Reshaping a nanobody interface against YhcF

The target was YhcF, a GntR-family DNA-binding transcriptional regulator from Cellulomonas sp. SLBN-39. The sequence used may be one domain of the protein.

Target: MPVYEQIRGQVAGLVQIGVLRGGERLPSVRALASDLGVAVNTVARAYQELQAGGYVVTSRRGGTQVVGSPPTHDLGPVREAAAVLARRARDLGVDADSVHAFVAEAIRLEEAADGS

Starting nanobody: QVQLVESGGGLVQAGGSLRLSCAASGFSIAINLLRWYRQAPGKEREWVAAIIGLTGRTYYADSVKGRFTISRDNAKNTVYLQMNSLKPEDTAVYYCNVSSFASAYYYYDYWGQGTQVTVSA

A model of the two together, with the target as the first chain:
Amino acid sequence: MPVYEQIRGQVAGLVQIGVLRGGERLPSVRALASDLGVAVNTVARAYQELQAGGYVVTSRRGGTQVVGSPPTHDLGPVREAAAVLARRARDLGVDADSVHAFVAEAIRLEEAADGS
Amino acid sequence: QVQLVESGGGLVQAGGSLRLSCAASGFSIAINLLRWYRQAPGKEREWVAAIIGLTGRTYYADSVKGRFTISRDNAKNTVYLQMNSLKPEDTAVYYCNVSSFASAYYYYDYWGQGTQVTVSA
């Protein structure tokens, strides 16, 4: 998974669960790049993707901040499905690394089936 | 390899102070939610405090509000817990934690080894 997508996904997740609230200011691209030890363009790409996803806005004066009413998800159904998966994996003696690989493959197959 | 290493625990009298550190390696605290938990003998592990590495916003359990302060230094990749006005009921092993949220492809839930805090009457 590309580094910019890891940054994008982690920040989007914090917004989706309400930990980062509407109007909350993010650090500058340069400050976050320095903190992460990555190229400025990598963080810039992540912020562009966050804006495209409706999570943040960039203004000329205010930098980048979480939108006032960001997209949120009820993750309950997904968490419930994960609990069922974990129970079945335990019952069948499937280790955690295999479970993670199965989930990653299933997601990849879902993206392919959508065709786009 | 993800590692969290707590330090700064010890023995202190009631009313005293301690500062715990959690040095992180293998990942950046700057895009993670970092938490402190504690576990007293014979009790379940309980949440104490959290900080958003990205913004510095903090959260506290009611039992520690006004006495404990969580902070971070992104440049040192380290989280701190300043514990003031300590009580015997604060005696526990204190753990630092990071876990994934919405990264559908990468689940992780990492814990440090813990640091003992003992508060004598």

The site combined a largely hydrophobic helical surface, including target Ile7, Gln10, Val11, Ile17, Leu32 and Leu36, with a loop running from Val19 to Pro27 that carried the charged Arg21 and Glu24. The nanobody's CDR1 lay against the helices and its CDR2 mainly against the loop, while CDR3 reached target Met1, Gly13 and Ile17. Numbering is sequential along each chain, not by an antibody scheme.

Nothing was measured in a laboratory: structures were predicted, and each effect was judged from a computed score. Every variant was a mutated copy of the incumbent, the best nanobody so far, and its mutations were carried forward only if it did better.

The first variant was L33N/F101I/Y106W. Binder Leu33 had grazed target Leu14, while Phe101 and Tyr106 in CDR3 had rested on target Ile17 and Met1. It underperformed the starting design by a wide margin in silico. The model could not place it reliably, so its contacts could not be read, and the loss could not be assigned to any one mutation.

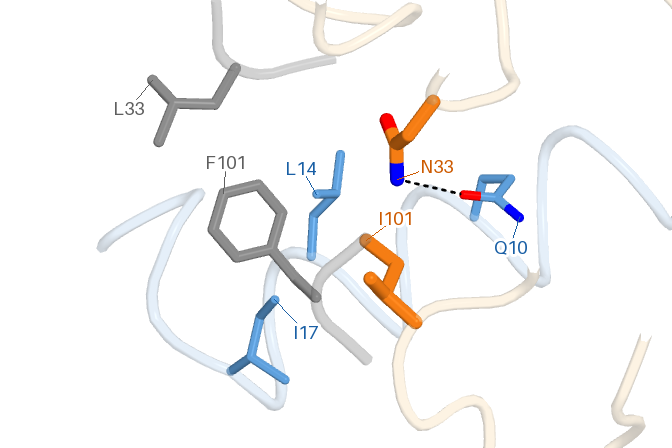
F101I and L33N near target Gln10, Leu14 and Ile17, with old side chains in gray, new ones in orange and target residues in blue. The close-ups each come from a single predicted structure, whose polar contacts are dashed; only those that persist from model to model count as bonds in the text.

R57Y replaced a CDR2 arginine that formed a salt bridge with target Glu24 and lay against the like-charged Arg21. The variant was inferior by the score, and its position on the target was uncertain. Tyrosine cannot form a salt bridge, so the attraction to Glu24 probably mattered more than any repulsion from Arg21.

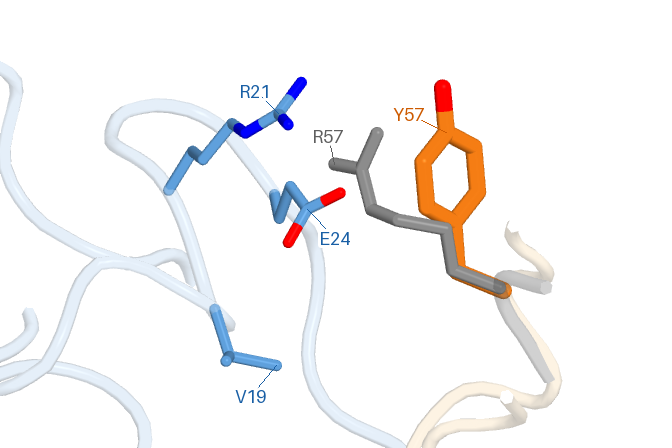
R57Y with target Val19, Arg21 and Glu24.

A104P changed a CDR3 alanine with no consistent target contact. The score was essentially unchanged. The proline only brushed target His73, and although binder Phe101 gained packing on target Gln10, restricting the backbone here brought no evident benefit.

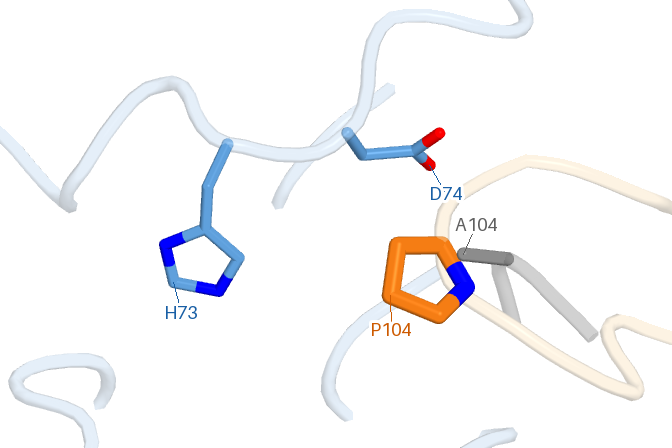
A104P near target His73 and Asp74, with the old binder laid onto the new pose.

F101P/A102D/Y106L altered CDR3 residues that had packed on target Ile17, Gly13 and Met1, respectively. This variant matched the incumbent in silico. The nanobody shifted, bringing Pro101 against target Gln10 and Gly13, while Asp102 and Leu106 found no lasting partners. The original CDR3 contacts thus seemed replaceable, though opposing effects could have cancelled.

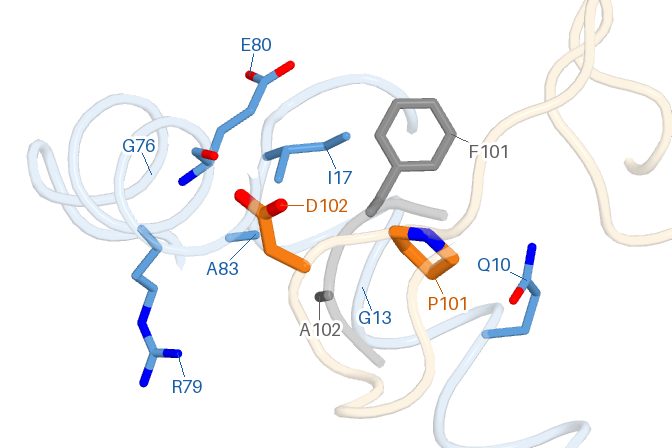
F101P and A102D with target Gln10, Gly13, Ile17 and surrounding residues.

S28F put an aromatic ring in CDR1, where serine had only skimmed target Asp35 and Leu36. It outperformed the starting design in silico and became the incumbent. In a shifted pose, Phe28 packed on target Val3 and Leu36, and binder Phe101 reached target Gln10. Binder Ile31 lost its packing on target Leu36 and its backbone hydrogen bond to Gln10, and binder Ile52 left target Leu20. Covering hydrophobic surface that serine was too small and polar to use apparently outweighed those losses.

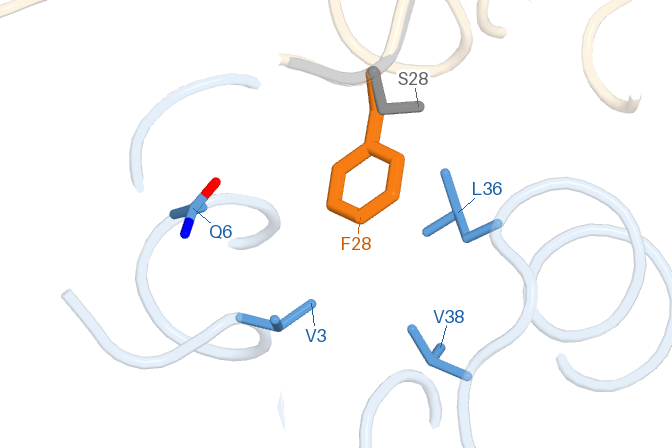
S28F with target Val3, Gln6, Leu36 and Val38, the old binder laid onto the new pose.

L54V shortened a CDR2 leucine nestled among target Val11, Leu26, Pro27 and Leu32. By the score, the result was inferior. Valine kept Leu26 and Pro27 and picked up Leu20, but no longer reached Val11 or Leu32, although binder Ile31 now touched the latter. This hydrophobic hollow probably needed leucine's extra length.

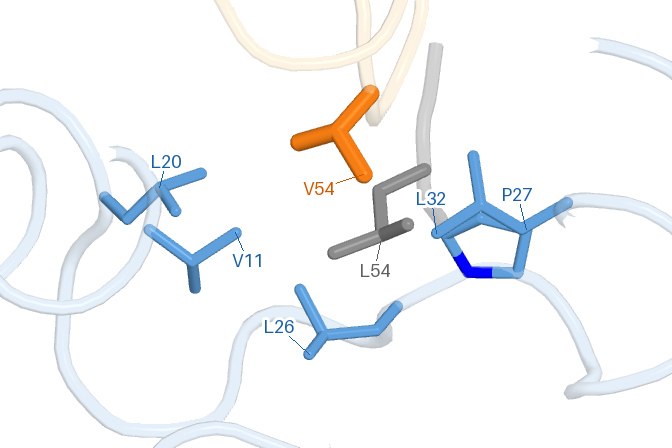
L54V among target Val11, Leu20, Leu26, Pro27 and Leu32.

T55Y enlarged the neighboring threonine, which had packed on target Glu24 and hydrogen-bonded to it. The variant underperformed in silico. Tyrosine lay across target Leu20, Glu24 and Arg25, but the pose moved: binder Leu54 lost target Val11 and Leu26, and binder Arg57 lost a hydrogen bond it had been making to the backbone of target Val19. The ring seemed to win its contacts at its neighbors' expense.

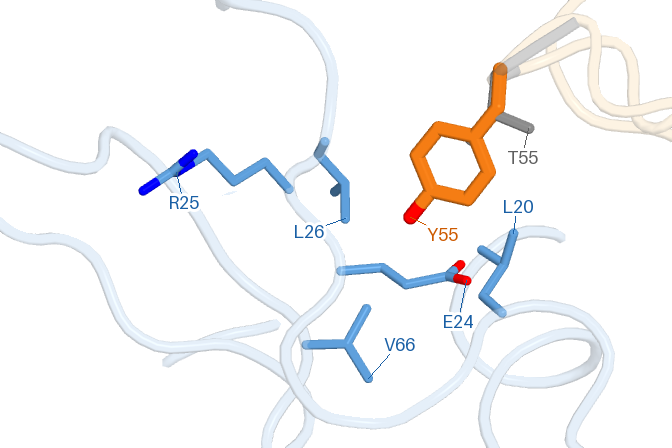
T55Y with target Leu20, Glu24, Arg25, Leu26 and Val66, the old binder laid onto the new pose.

F28S/I52V/A102P removed the ring from target Val3 and Leu36, trimmed an isoleucine resting on target Val19, and changed an alanine that by now had no regular partner. The combination proved inferior by the score. Ser28 made only glancing contact, Val52 still packed on Val19, and Pro102 grazed target Ile17. As the pose shifted, binder Arg57 lost its salt bridge and its bond to the Val19 backbone, which binder Tyr59 took up. Losing Phe28 was a plausible cause, but was not isolated.

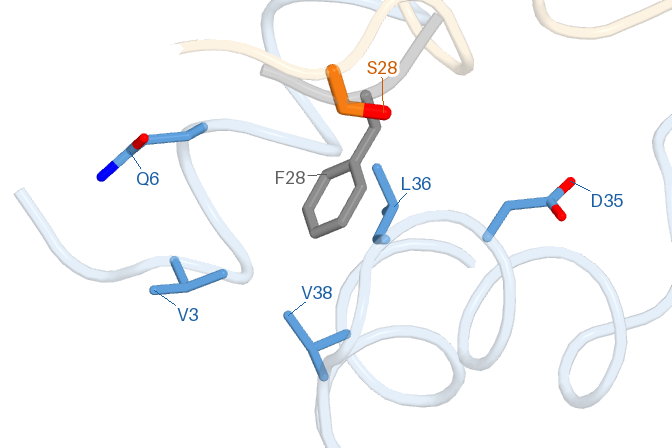
F28S with target Val3, Gln6, Asp35, Leu36 and Val38.

T55Q offered a longer polar side chain in place of the threonine bonded to target Glu24. In silico, it underperformed the incumbent. Glutamine kept a hydrogen bond to Glu24, added one to the backbone of target Arg25 and packed on Leu20. These contacts did not explain the loss, though holding a long, flexible side chain in place may have carried a cost.

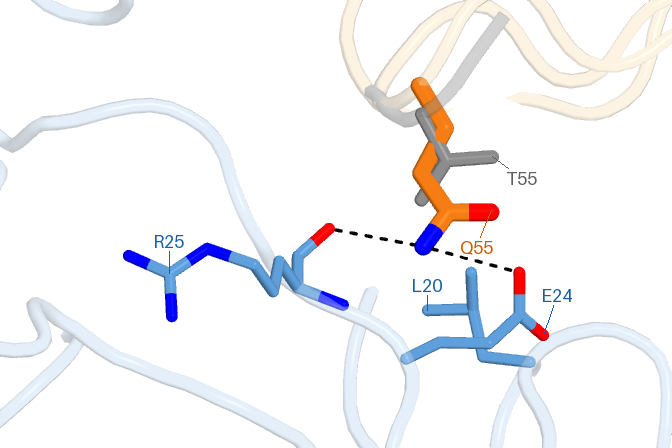
T55Q with target Leu20, Glu24 and Arg25.

Y59Q exchanged a CDR2 tyrosine that, in the incumbent, only brushed target Val19 and Arg21. The variant was superior by the score and took over as incumbent, carrying S28F with it. Glutamine made just a light contact with Arg21, so no new interaction accounted for the gain. A slimmer polar residue may simply have suited this charged edge better.

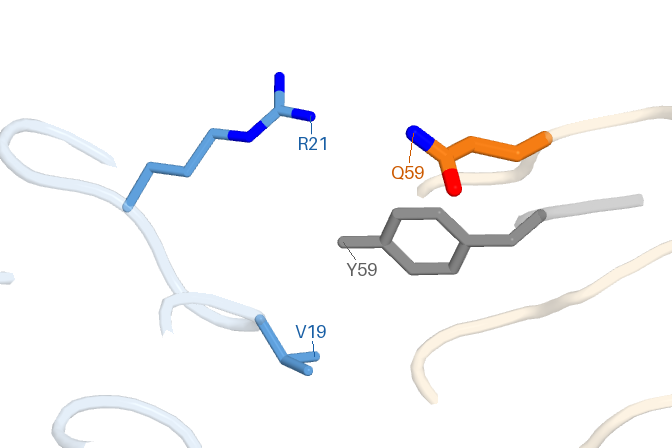
Y59Q with target Val19 and Arg21.

In F28S/S99M/A102P, the phenylalanine on target Val3 and Leu36 was changed along with CDR3 residues that had lightly touched target Gln10 and Met1, respectively. The variant underperformed in silico. Met99 packed on target Ile17 and made a backbone hydrogen bond with Gln10, and binder Ile31 regained contacts, but Ser28 and Pro102 hardly engaged the target. Both variants restoring Ser28 had fallen behind, consistent with the benefit of S28F alone, although both also contained A102P.

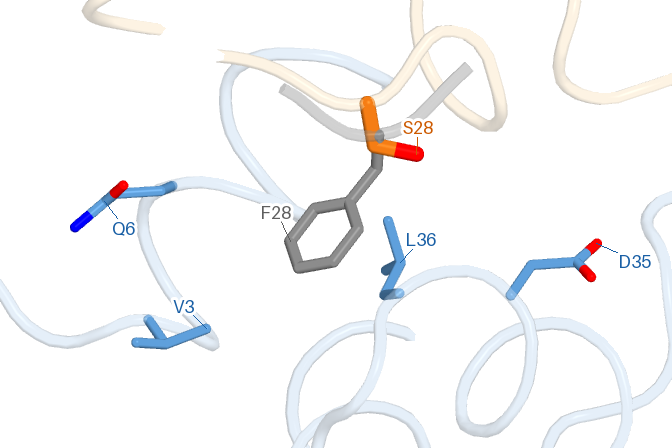
F28S with target Val3, Gln6, Asp35 and Leu36.

T55D placed a negative charge where threonine had hydrogen-bonded to target Glu24. It was far inferior by the score. Aspartate lost Glu24 and merely grazed target Arg25, while binder Leu54 slipped from target Val11 and Leu26 toward Leu20. Repulsion between the carboxylates probably unsettled this part of CDR2.

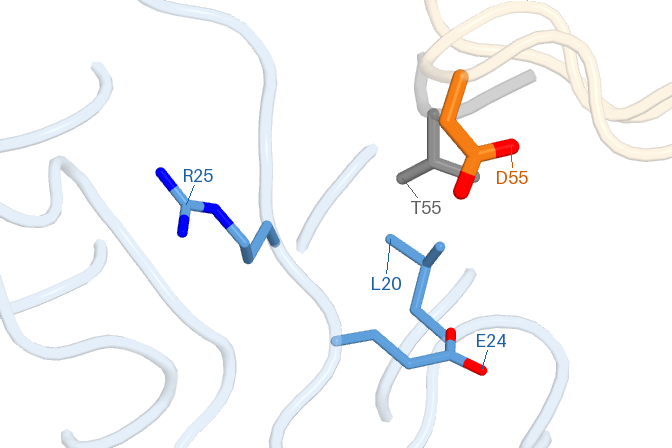
T55D with target Leu20, Glu24 and Arg25.

R57L removed the arginine that bridged to target Glu24, lay on Arg21 and hydrogen-bonded to the Val19 backbone. This variant underperformed the incumbent in silico. Leucine scarcely reached Glu24, and binder Thr55 lost its hold on that residue too. With tyrosine and leucine both falling short, the position appeared to need arginine's charge and hydrogen-bond donors.

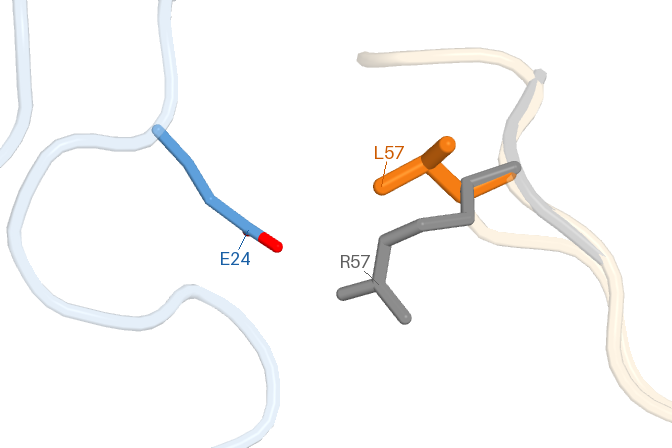
R57L with target Glu24, the old binder laid onto the new pose.

I31L/T55V/S99G touched all three CDRs. Binder Ile31 had packed on target Ile7 and Gln10, Thr55 had bonded to target Glu24, and Ser99 had brushed target Gln10. The variant outperformed the incumbent in silico and replaced it. In a shifted pose, Leu31 kept the same partners, Val55 packed on target Leu20, Gly99 had no persistent contact, and binder Asn32 stopped packing on target Gln10. No single mutation could be credited, but the hydrogen bond from position 55 was evidently dispensable here. Valine, unlike tyrosine, glutamine or aspartate, was both compact and uncharged, which may explain why it was accommodated.

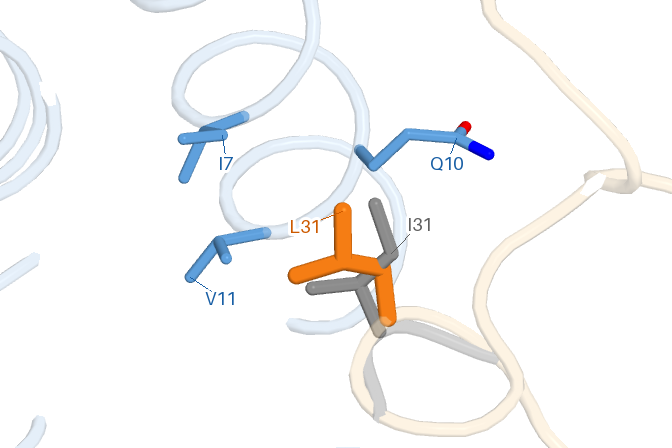
I31L with target Ile7, Gln10 and Val11, the old binder laid onto the new pose.

F101V shrank the CDR3 side chain resting on target Ile17. The score stayed about level. Valine still packed on Ile17 after the pose adjusted, suggesting that this contact did not require an aromatic ring.

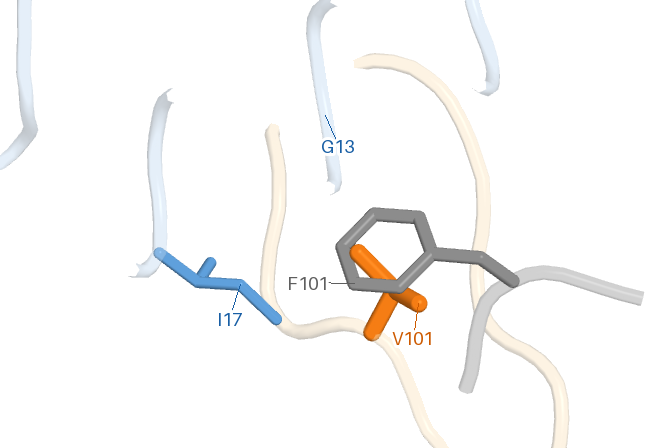
F101V with target Gly13 and Ile17, the old binder laid onto the new pose.

A102P was then tested alone, on an alanine lacking any stable target contact. It performed on a par with the incumbent in silico. Proline only skimmed target Ile17. Its neutrality here made it a less likely cause of the earlier losses with F28S, though the background had changed.

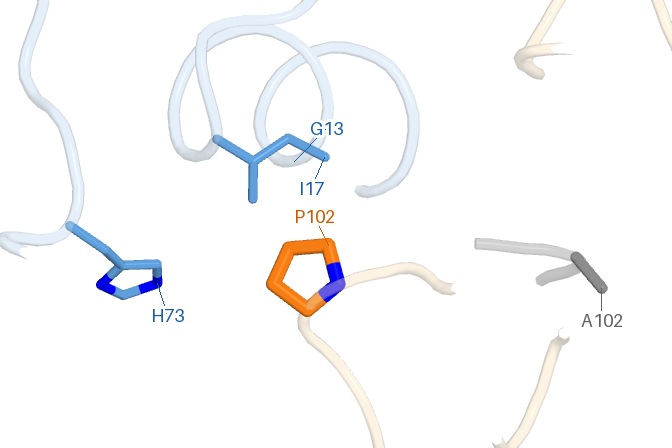
A102P with target Gly13, Ile17 and His73, the old binder laid onto the new pose.

I52V/A102P/Y107K changed the isoleucine on target Val19 and CDR3 residues that stood clear of the target. By the score, it was neither superior nor inferior. Val52 held on to Val19, while Pro102 and Lys107 remained unengaged. A shift brought binder Leu33, Leu54 and Val55 against target Val19, Leu20 and Glu24, respectively, to no net advantage.

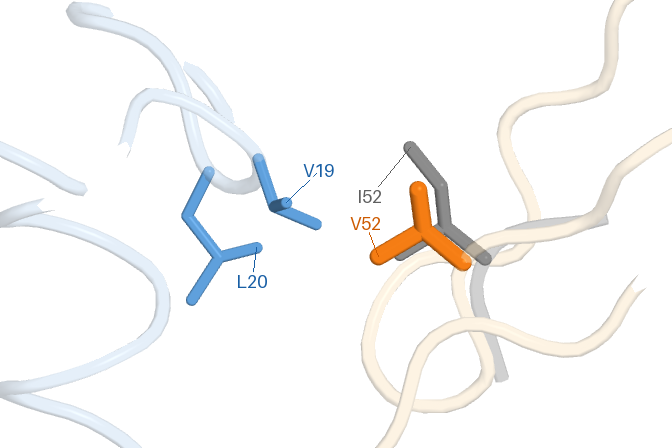
I52V with target Val19 and Leu20.

S103Y added a ring at a CDR3 serine that had no settled partner. The variant tied with the incumbent in silico. The pose moved and tyrosine lay on target Gly9, a contact perhaps too shallow to matter.

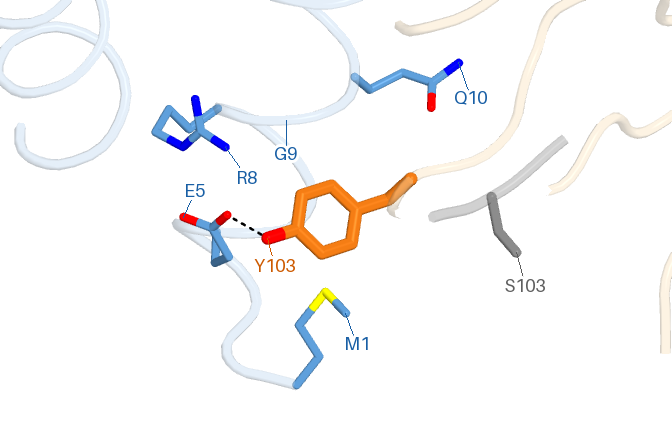
S103Y with target Met1, Glu5, Arg8, Gly9 and Gln10, the old binder laid onto the new pose.

The best design overall therefore carried S28F/I31L/T55V/Y59Q/S99G. It was far superior to the starting nanobody by the score, and its interface was predicted with confidence.

Final nanobody: QVQLVESGGGLVQAGGSLRLSCAASGFFIALNLLRWYRQAPGKEREWVAAIIGLVGRTQYADSVKGRFTISRDNAKNTVYLQMNSLKPEDTAVYYCNVGSFASAYYYYDYWGQGTQVTVSA

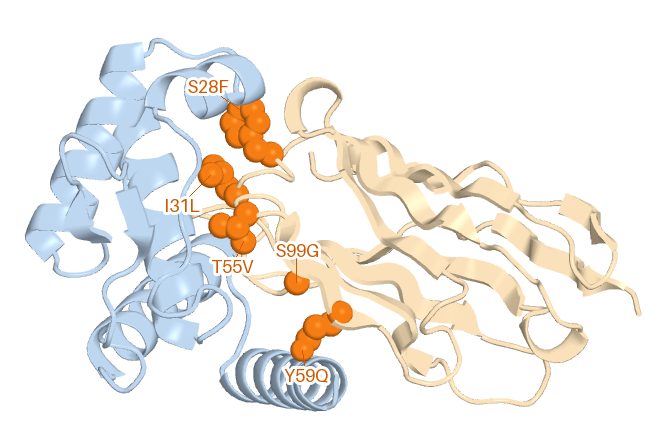
The final complex, with the target in pale blue, the binder in pale orange and side chains that differ from the start as orange spheres.

The predictions favored a binder that held this target mainly through CDR1 and CDR2. On the helices, they favored a large hydrophobic residue at binder position 28, covering target Leu36, and an aliphatic one at 31, against target Ile7 and Gln10. In CDR2, they favored leucine at 54 to span target Val11, Leu26, Pro27 and Leu32, and arginine at 57 to engage target Glu24 and the Val19 backbone. Binder position 55 did best with a compact, uncharged side chain, and 59 with glutamine rather than tyrosine. Isoleucine or valine at 52 served to cover target Val19, and phenylalanine or valine at 101 to cover target Ile17, while positions 102 to 104 tolerated the changes tried without gain.

The predictions argued against returning to serine at 28, shortening Leu54, replacing Arg57 with an uncharged residue, or putting a long or bulky side chain at 55. Among single mutations, they most disfavored an acid at 55, next to target Glu24.